The target was the CRISPR-associated endoribonuclease Cas2 from Betaproteobacteria.

Target sequence: MRLWVIAYDIANDRRRRALVKLLAQCMERVQESVFEGWLNPMEIREVIRQTKEIIESAEDKVRAYPLALRNEKRCKTLGGQKPARHPQDYWIVG

Starting nanobody, numbered sequentially along its chain: QVQLVESGGGSVQAGGSLRLSCAASGQTSPIRLYGWFRQAPGKEREGVAALPILFRRTYYADSVKGRFTVSLDNAKNTVYLQMNSLKPEDTALYYCAAAKFSYPSWFDPSNYDYWGQGTQVTVSA

A model of the two together, with the target as the first chain:
């Protein structure tokens, strides 16, 4: 599980709204065209698959960046709210 | 803090139908997985249905496939279990569960973070 940052530049309003709807299912919108969220390998794979279905590759740009676990604490936030936290603070294995 | 409140349980004759509801509230981040579990007296809790939202698919225990349907109303933050063609062996306490992450093994209770108190379903012959 890693913290992912997904940034996009989508040329069409309908496609952009569809991408926002997808990312909001598992990520937090931290800037107008930037989402952050903790995703396991299956979740990020599915997000990428559905993103490919939504975008027009000739017009649209999407970048997805995985943060190494030690680097999420080194991120700087100026203005606005705190970034998303790692959810493993409370893990129950039974 | 996430709270799950089940409703819609009751008694019904075999062949009948019931619709269970589970209202979710208090989430600070999106719920990614909903599940329905059941526990009959003297038996272990078992998974019944799962709805991993991101994957746009639903999953069912073999014993309920074709009879039960799980669905979500995003506007109401309410997940449903439609139970048709009920059998006496469906008699159980039914639990709604939710998770912050979508881990495979949809019917492993350890993959769920939040649990409702349960609603009783009784199916008479």
């Amino acid at each position: 599980m890693r913290l992912w940052v997904i940034a996009y530049d989508i040329a069409n309003d309908r496609r952009r709204r569809a991408l926002v709807k997808l990312l909001a299912q598992c990520m937090e919108r931290v800037q107008e065209s930037v989402f952050e969220g903790w995703l396991n390998p299956m979740e990020i794979r599915e997000v990428i698959r559905q993103t490919k279905e939504i975008i027009e590759s000739a017009e649209d740009k999407v970048r997805a960046y995985p943060l190494a676990l030690r680097n999420e604490k080194r991120c700087k936030t100026l203005g606005g709210q705190k970034p998303a936290r790692h959810p493993q603070d409370y893990w129950i294995v039974g | 803090q996430v709270q799950l409140v089940e409703s819609g349980g009751g008694s019904v004759q075999a062949g009948g139908s019931l619709r269970l509801s589970c209202a979710a509230s208090g989430q600070t981040s999106p719920i990614r997985l909903y599940g329905w579990f059941r526990q009959a007296p003297g038996k272990e809790r078992e998974g019944v249905a799962a709805l991993p939202i991101l994957f746009r698919r639903t999953y069912y225990a073999d014993s309920v496939k074709g009879r039960f349907t799980v669905s979500l109303d995003n506007a109401k933050n309410t997940v449903y279990l439609q139970m048709n063609s009920l059998k006496p062996e469906d008699t159980a306490l039914y639990y709604c569960a939710a998770a912050k992450f979508s881990y495979p093994s949809w019917f492993d209770p350890s993959n769920y973070d939040y649990w409702g108190q349960g609603t009783q379903v009784t199916v008479s012959a």

Every structure and outcome described here was computed, and none was measured.

## Trial 1: Position 32

The first swap put proline in place of Arg32, in the binder's CDR1 loop. The arginine formed a salt bridge with target Glu43, hydrogen-bonded to the target backbone at Cys26 and Trp38, and lay against Cys26 and Glu43.

Predicted binding was far weaker, and the starting design remained the parent, the design on which the next swap was made. The variant could not be placed reliably on the target. Proline has neither arginine's charge nor its hydrogen-bond donors, and its ring may also have distorted the loop.

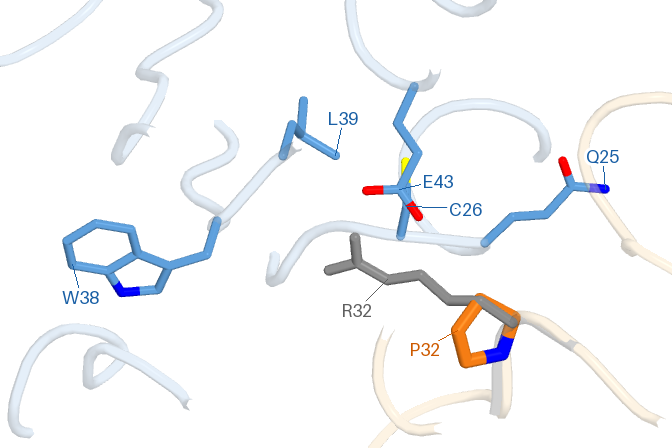
Proline (orange) in place of Arg32 (gray), overlaid on the parent's pose, with target residues including Cys26, Trp38 and Glu43 in blue. Throughout, dashed lines are the polar contacts of just the one model drawn; the discussion ignores those that don't recur across predictions.

## Trial 2: Position 110

Valine was tried in place of Ser110, a CDR3 residue with no lasting contact with the target.

The swap was predicted to be harmless, but brought no gain and was not kept. Valine made no steady contact either, which probably explains the tie. Elsewhere, binder Ile53 lost its contact with target Gln25 at no evident cost.

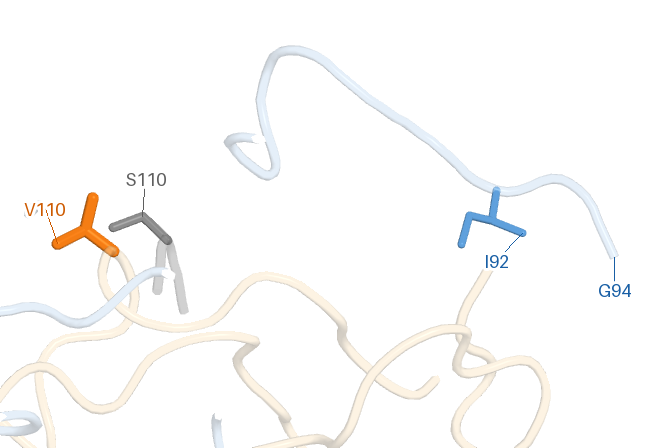
Valine in place of Ser110, with target Ile92 and Gly94.

## Trial 3: Position 55

In CDR2, tryptophan went in place of Phe55, whose ring rested on the helical target residues Met42 and Glu46.

This variant came out ahead in the prediction and became the parent. Tryptophan kept both contacts and also reached target Glu43. Binder Phe101 gained a contact with Glu43 too, while binder Arg56 stopped packing against target Gln50. The larger ring probably covered more of the helix, where methionine and the carbon stems of the glutamates offer nonpolar surface.

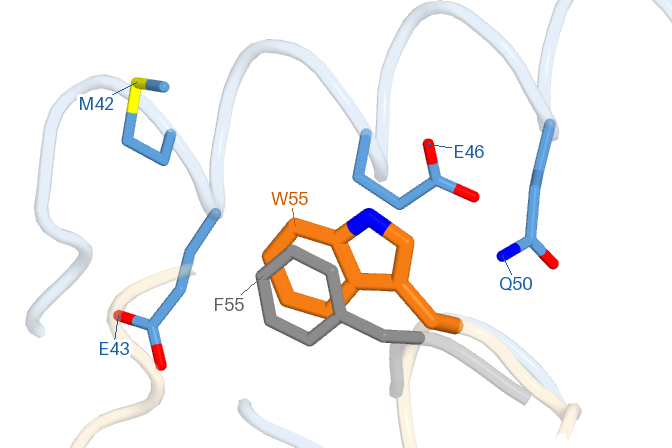
Tryptophan in place of Phe55, with target Met42, Glu43, Glu46 and Gln50.

## Trial 4: Position 54

The neighboring CDR2 position received isoleucine in place of Leu54. The leucine side chain touched target Glu43, Glu46 and Val47, and its backbone hydrogen-bonded to target Gln50.

The variant outperformed the parent in silico, so Ile54 was carried forward with Trp55. Isoleucine preserved the hydrogen bond and both glutamate contacts, but traded Val47 for target Cys26. The two side chains are isomers, so the gain likely came from shape: branching closer to the backbone may have suited this patch better.

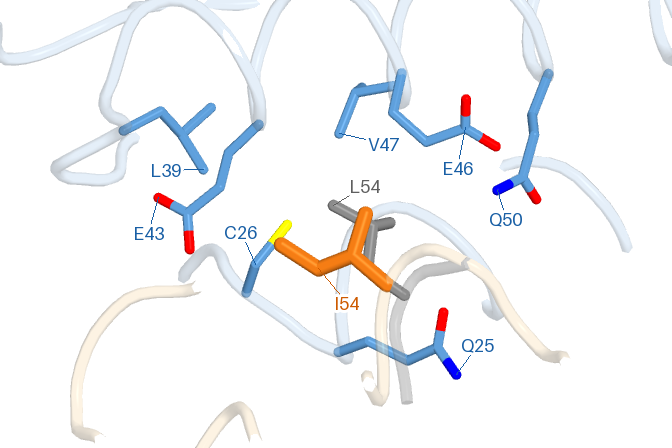
Isoleucine in place of Leu54, with target residues including Cys26, Glu43, Glu46, Val47 and Gln50.

## Trial 5: Position 55

This trial put tyrosine in place of Trp55, which lay across target Met42, Glu43 and Glu46.

By the score the variant was far inferior, and Trp55 stayed. No trustworthy bound arrangement emerged. A smaller ring alone is an unlikely cause, because phenylalanine had been accommodated here. Tyrosine's hydroxyl may instead have been crowded, or shielded from water without finding a partner.

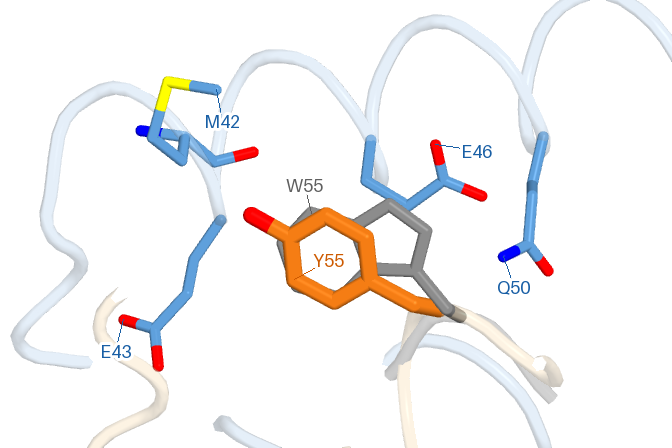
Tyrosine in place of Trp55, with target Met42, Glu43, Glu46 and Gln50.

## Trial 6: Position 28

Glutamine was introduced in place of Thr28, a CDR1 residue that did not consistently touch the target.

Predicted binding was essentially unchanged, and the parent was retained. Despite its longer reach, glutamine found no steady partner, suggesting that this position lay outside the working interface.

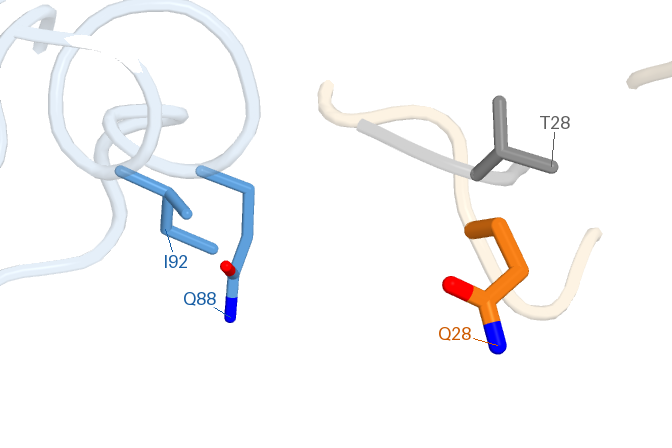
Glutamine in place of Thr28, with target Gln88 and Ile92.

## Trial 7: Position 53

The next swap put histidine in place of Ile53, the CDR2 residue that sat against target Gln25.

It came out far behind in the prediction and was dropped. Histidine only grazed Gln25, and binder Arg56 lost a hydrogen bond that it made to target Gln50 in the parent. The flat, polar ring may have fitted poorly and shifted the loop, although these modest contact changes do not fully explain so large a decline.

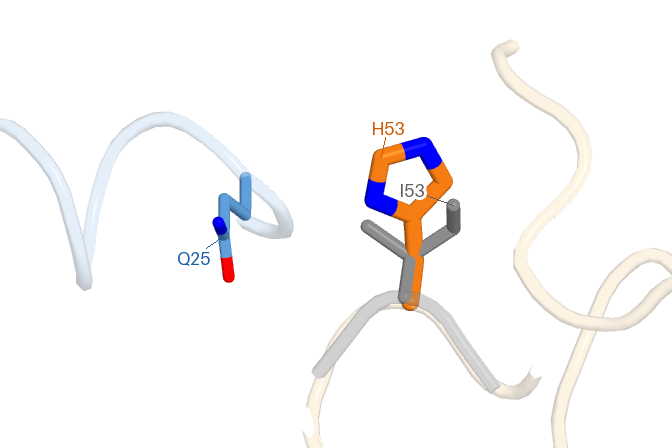
Histidine in place of Ile53, with target Gln25.

## Trial 8: Position 102

In CDR3, methionine was tested in place of Ser102. The serine's backbone hydrogen-bonded to target Asn40 and Glu43, while its side chain nestled against Glu43 and formed another hydrogen bond with it.

The swap was predicted to be very harmful, so serine remained. The modelled complex was too uncertain for contacts to be assigned. Methionine lacks the hydroxyl, and its length was probably hard to accommodate where the binder's backbone approached the target so closely.

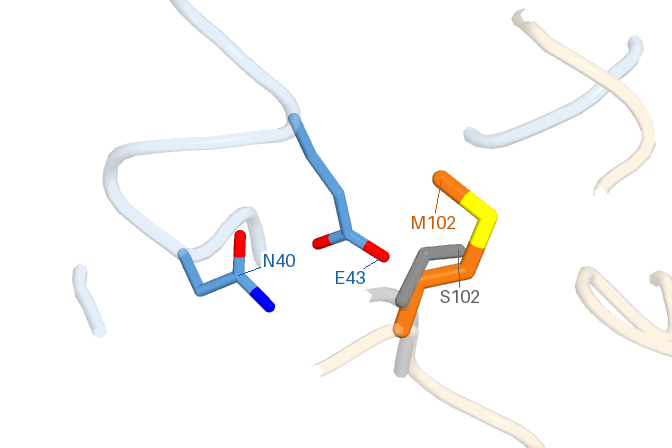
Methionine in place of Ser102, with target Asn40 and Glu43.

## Trial 9: Position 32

Histidine went in place of Arg32, which linked the binder to target Glu43 by a salt bridge and to the backbone of target Cys26 and Trp38 by hydrogen bonds.

The variant underperformed in silico and was set aside. Histidine still touched Glu43 and hydrogen-bonded to it, but the salt bridge, the backbone bonds and the packing against Cys26 were gone. Being shorter and mostly uncharged, it apparently could do only part of arginine's job.

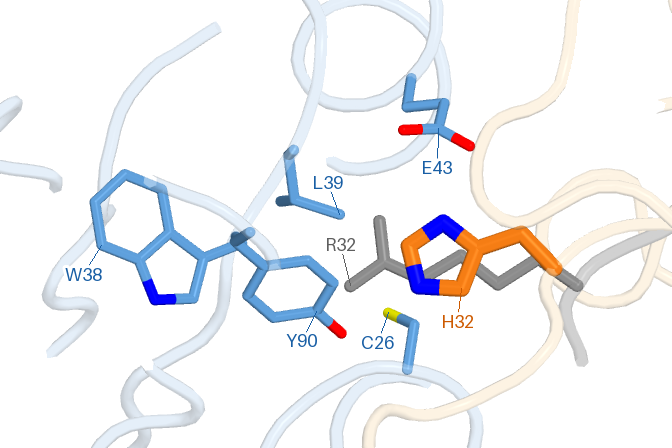
Histidine in place of Arg32, with target residues including Cys26, Trp38 and Glu43.

## Trial 10: Position 101

Arginine was tried in place of Phe101, whose ring extended from CDR3 to meet target Met1, Trp38 and Glu43.

Predicted binding was much weaker, and the parent stood. The variant had no dependable placement on the target. Although Glu43 offered a possible charge partner, this largely nonpolar site seems to have needed an aromatic ring, and burying a charge there was probably costly.

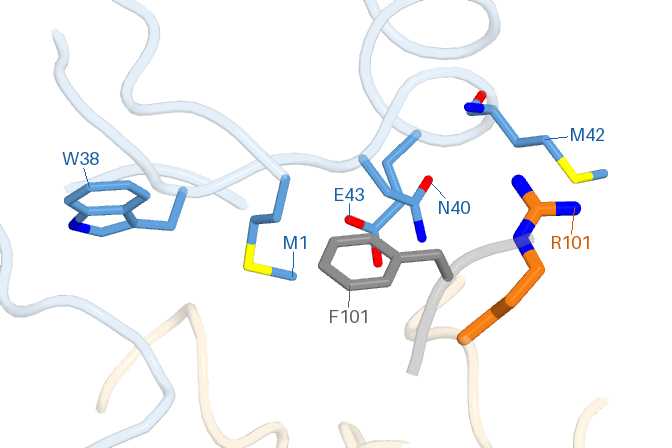
Arginine in place of Phe101, with target residues including Met1, Trp38 and Glu43.

## Trial 11: Position 32

This swap put tyrosine in place of Arg32, the CDR1 partner of target Cys26, Trp38 and Glu43.

The design fell far behind its parent in the prediction and was discarded. Its position on the target was left unresolved. Tyrosine can donate a hydrogen bond, but it is neutral and rigid. Taken with proline and histidine, it suggested that the site depended on arginine's combination of reach, charge and multiple donors.

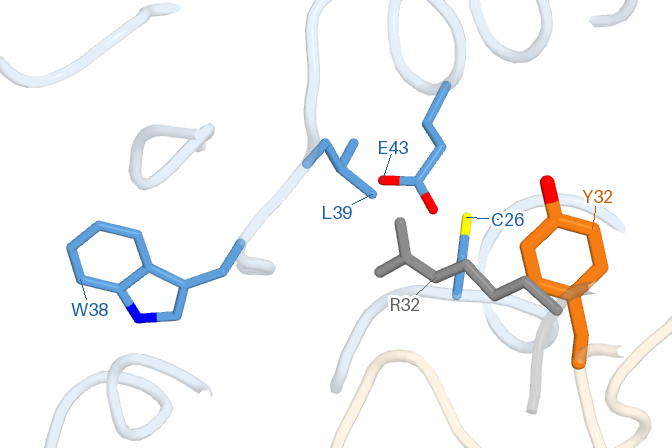
Tyrosine in place of Arg32, with target Cys26, Trp38, Leu39 and Glu43.

## Trial 12: Position 104

Phenylalanine was introduced in place of Pro104, a CDR3 residue that leaned on target Met42.

In silico the variant underperformed by a wide margin, and proline was kept. No convincing complex was obtained. Both residues are nonpolar, so the likely difficulty was geometric: proline may have held the loop in shape, or the phenyl ring may have been too large for the space.

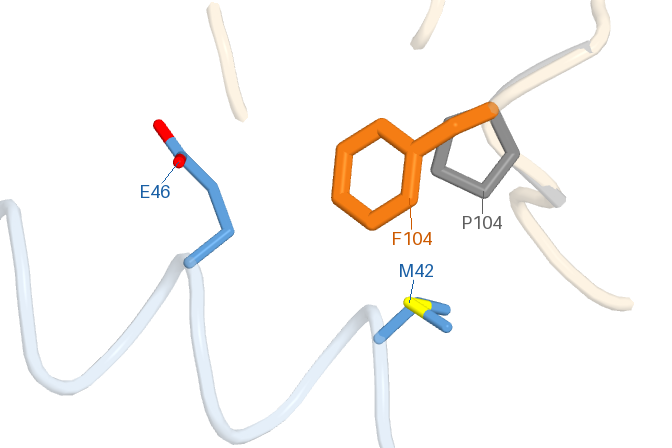
Phenylalanine in place of Pro104, overlaid on the parent's pose, with target Met42 and Glu46.

## Trial 13: Position 101

The binder next received tyrosine in place of Phe101, which contacted target Met1, Trp38 and Glu43.

The two designs came out about level in the prediction, and Phe101 stayed. Tyrosine touched the same target residues. In contrast to arginine, it preserved the aromatic ring, and this site apparently had room for a hydroxyl that position 55 had not accepted.

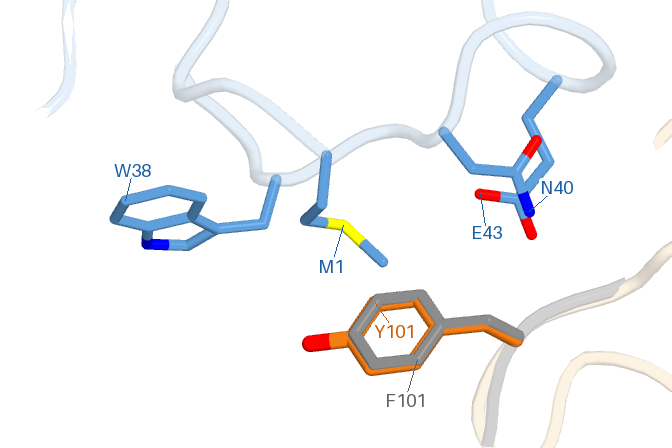
Tyrosine in place of Phe101, with target Met1, Trp38, Asn40 and Glu43.

## Trial 14: Position 53

Threonine was tested in place of Ile53, the binder's packing partner for target Gln25.

The result was inferior by the score and was not carried forward. Threonine made only glancing contact with Gln25. It branches as isoleucine does, which may explain why it cost less than histidine, but it was probably too small and polar to supply the same packing.

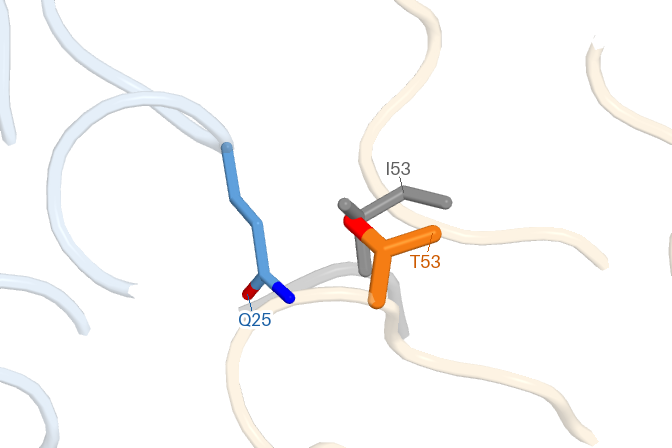
Threonine in place of Ile53, with target Gln25.

## Trial 15: Position 28

Valine went in place of Thr28, which had no stable partner on the target.

The swap was predicted to be neither helpful nor harmful, and the parent was unchanged. Valine also made no persistent contact. With polar glutamine and nonpolar valine both tolerated, the chemistry at this position appeared to matter little.

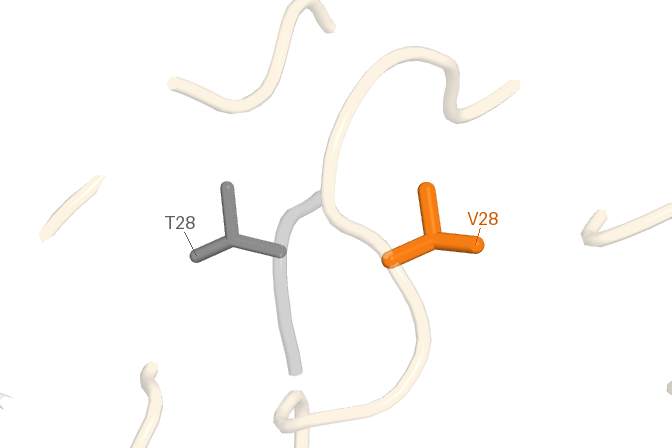
Valine in place of Thr28, with the parent overlaid on the variant's pose and no target residue near enough to be drawn.

## Trial 16: Position 102

This trial put histidine in place of Ser102, which hydrogen-bonded to target Asn40 through its backbone and to target Glu43 through both backbone and side chain.

Predicted binding was far weaker, and the swap was rejected. The variant could not be positioned with any certainty. Histidine can form hydrogen bonds, yet it suffered a large loss as methionine had, suggesting that polarity could not make up for excess bulk.

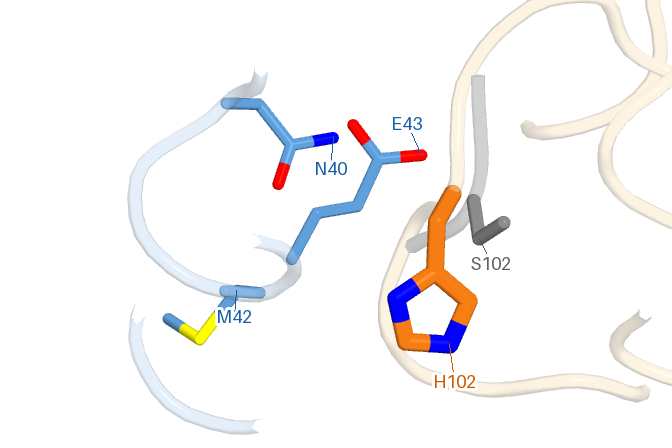
Histidine in place of Ser102, overlaid on the parent's pose, with target Asn40, Met42 and Glu43.

## The final design and what the predictions favored

The best design came from trial 4, with isoleucine in place of Leu54 and tryptophan in place of Phe55. Its predicted binding was stronger than that of the starting nanobody, and its interface was modelled with moderate confidence.

Final sequence: QVQLVESGGGSVQAGGSLRLSCAASGQTSPIRLYGWFRQAPGKEREGVAALPIIWRRTYYADSVKGRFTVSLDNAKNTVYLQMNSLKPEDTALYYCAAAKFSYPSWFDPSNYDYWGQGTQVTVSA

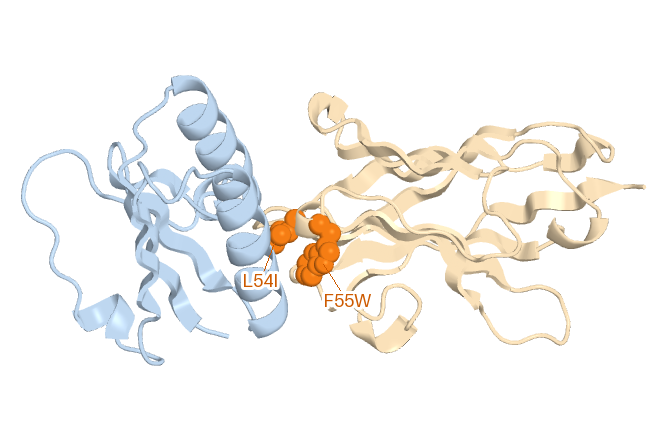
The whole final complex, with the target pale blue, the binder pale orange and the changed side chains, Ile54 and Trp55, as orange spheres.

The predictions favored a binder that gathered all three CDR loops around target Glu43. In CDR1, they called for arginine at position 32, pairing with that glutamate while reaching the target backbone at Cys26 and Trp38. In CDR2, they preferred well-shaped nonpolar side chains: isoleucine at 53 against target Gln25, isoleucine at 54 between target Cys26 and the helical glutamates, and tryptophan at 55 across target Met42, Glu43 and Glu46.

In CDR3, they favored phenylalanine or tyrosine at 101, the small hydrogen-bonding serine at 102, and proline at 104. Binder Arg56 and Tyr103 also met the target, at Gln50 and Asn40 respectively, but were never varied. The swaps at binder positions 28 and 110 offered no predicted gain.

The changes to avoid, by these predictions, were replacement of Arg32, polar residues at 53, tyrosine at 55, a positive charge at 101, and bulky side chains at 102 or 104.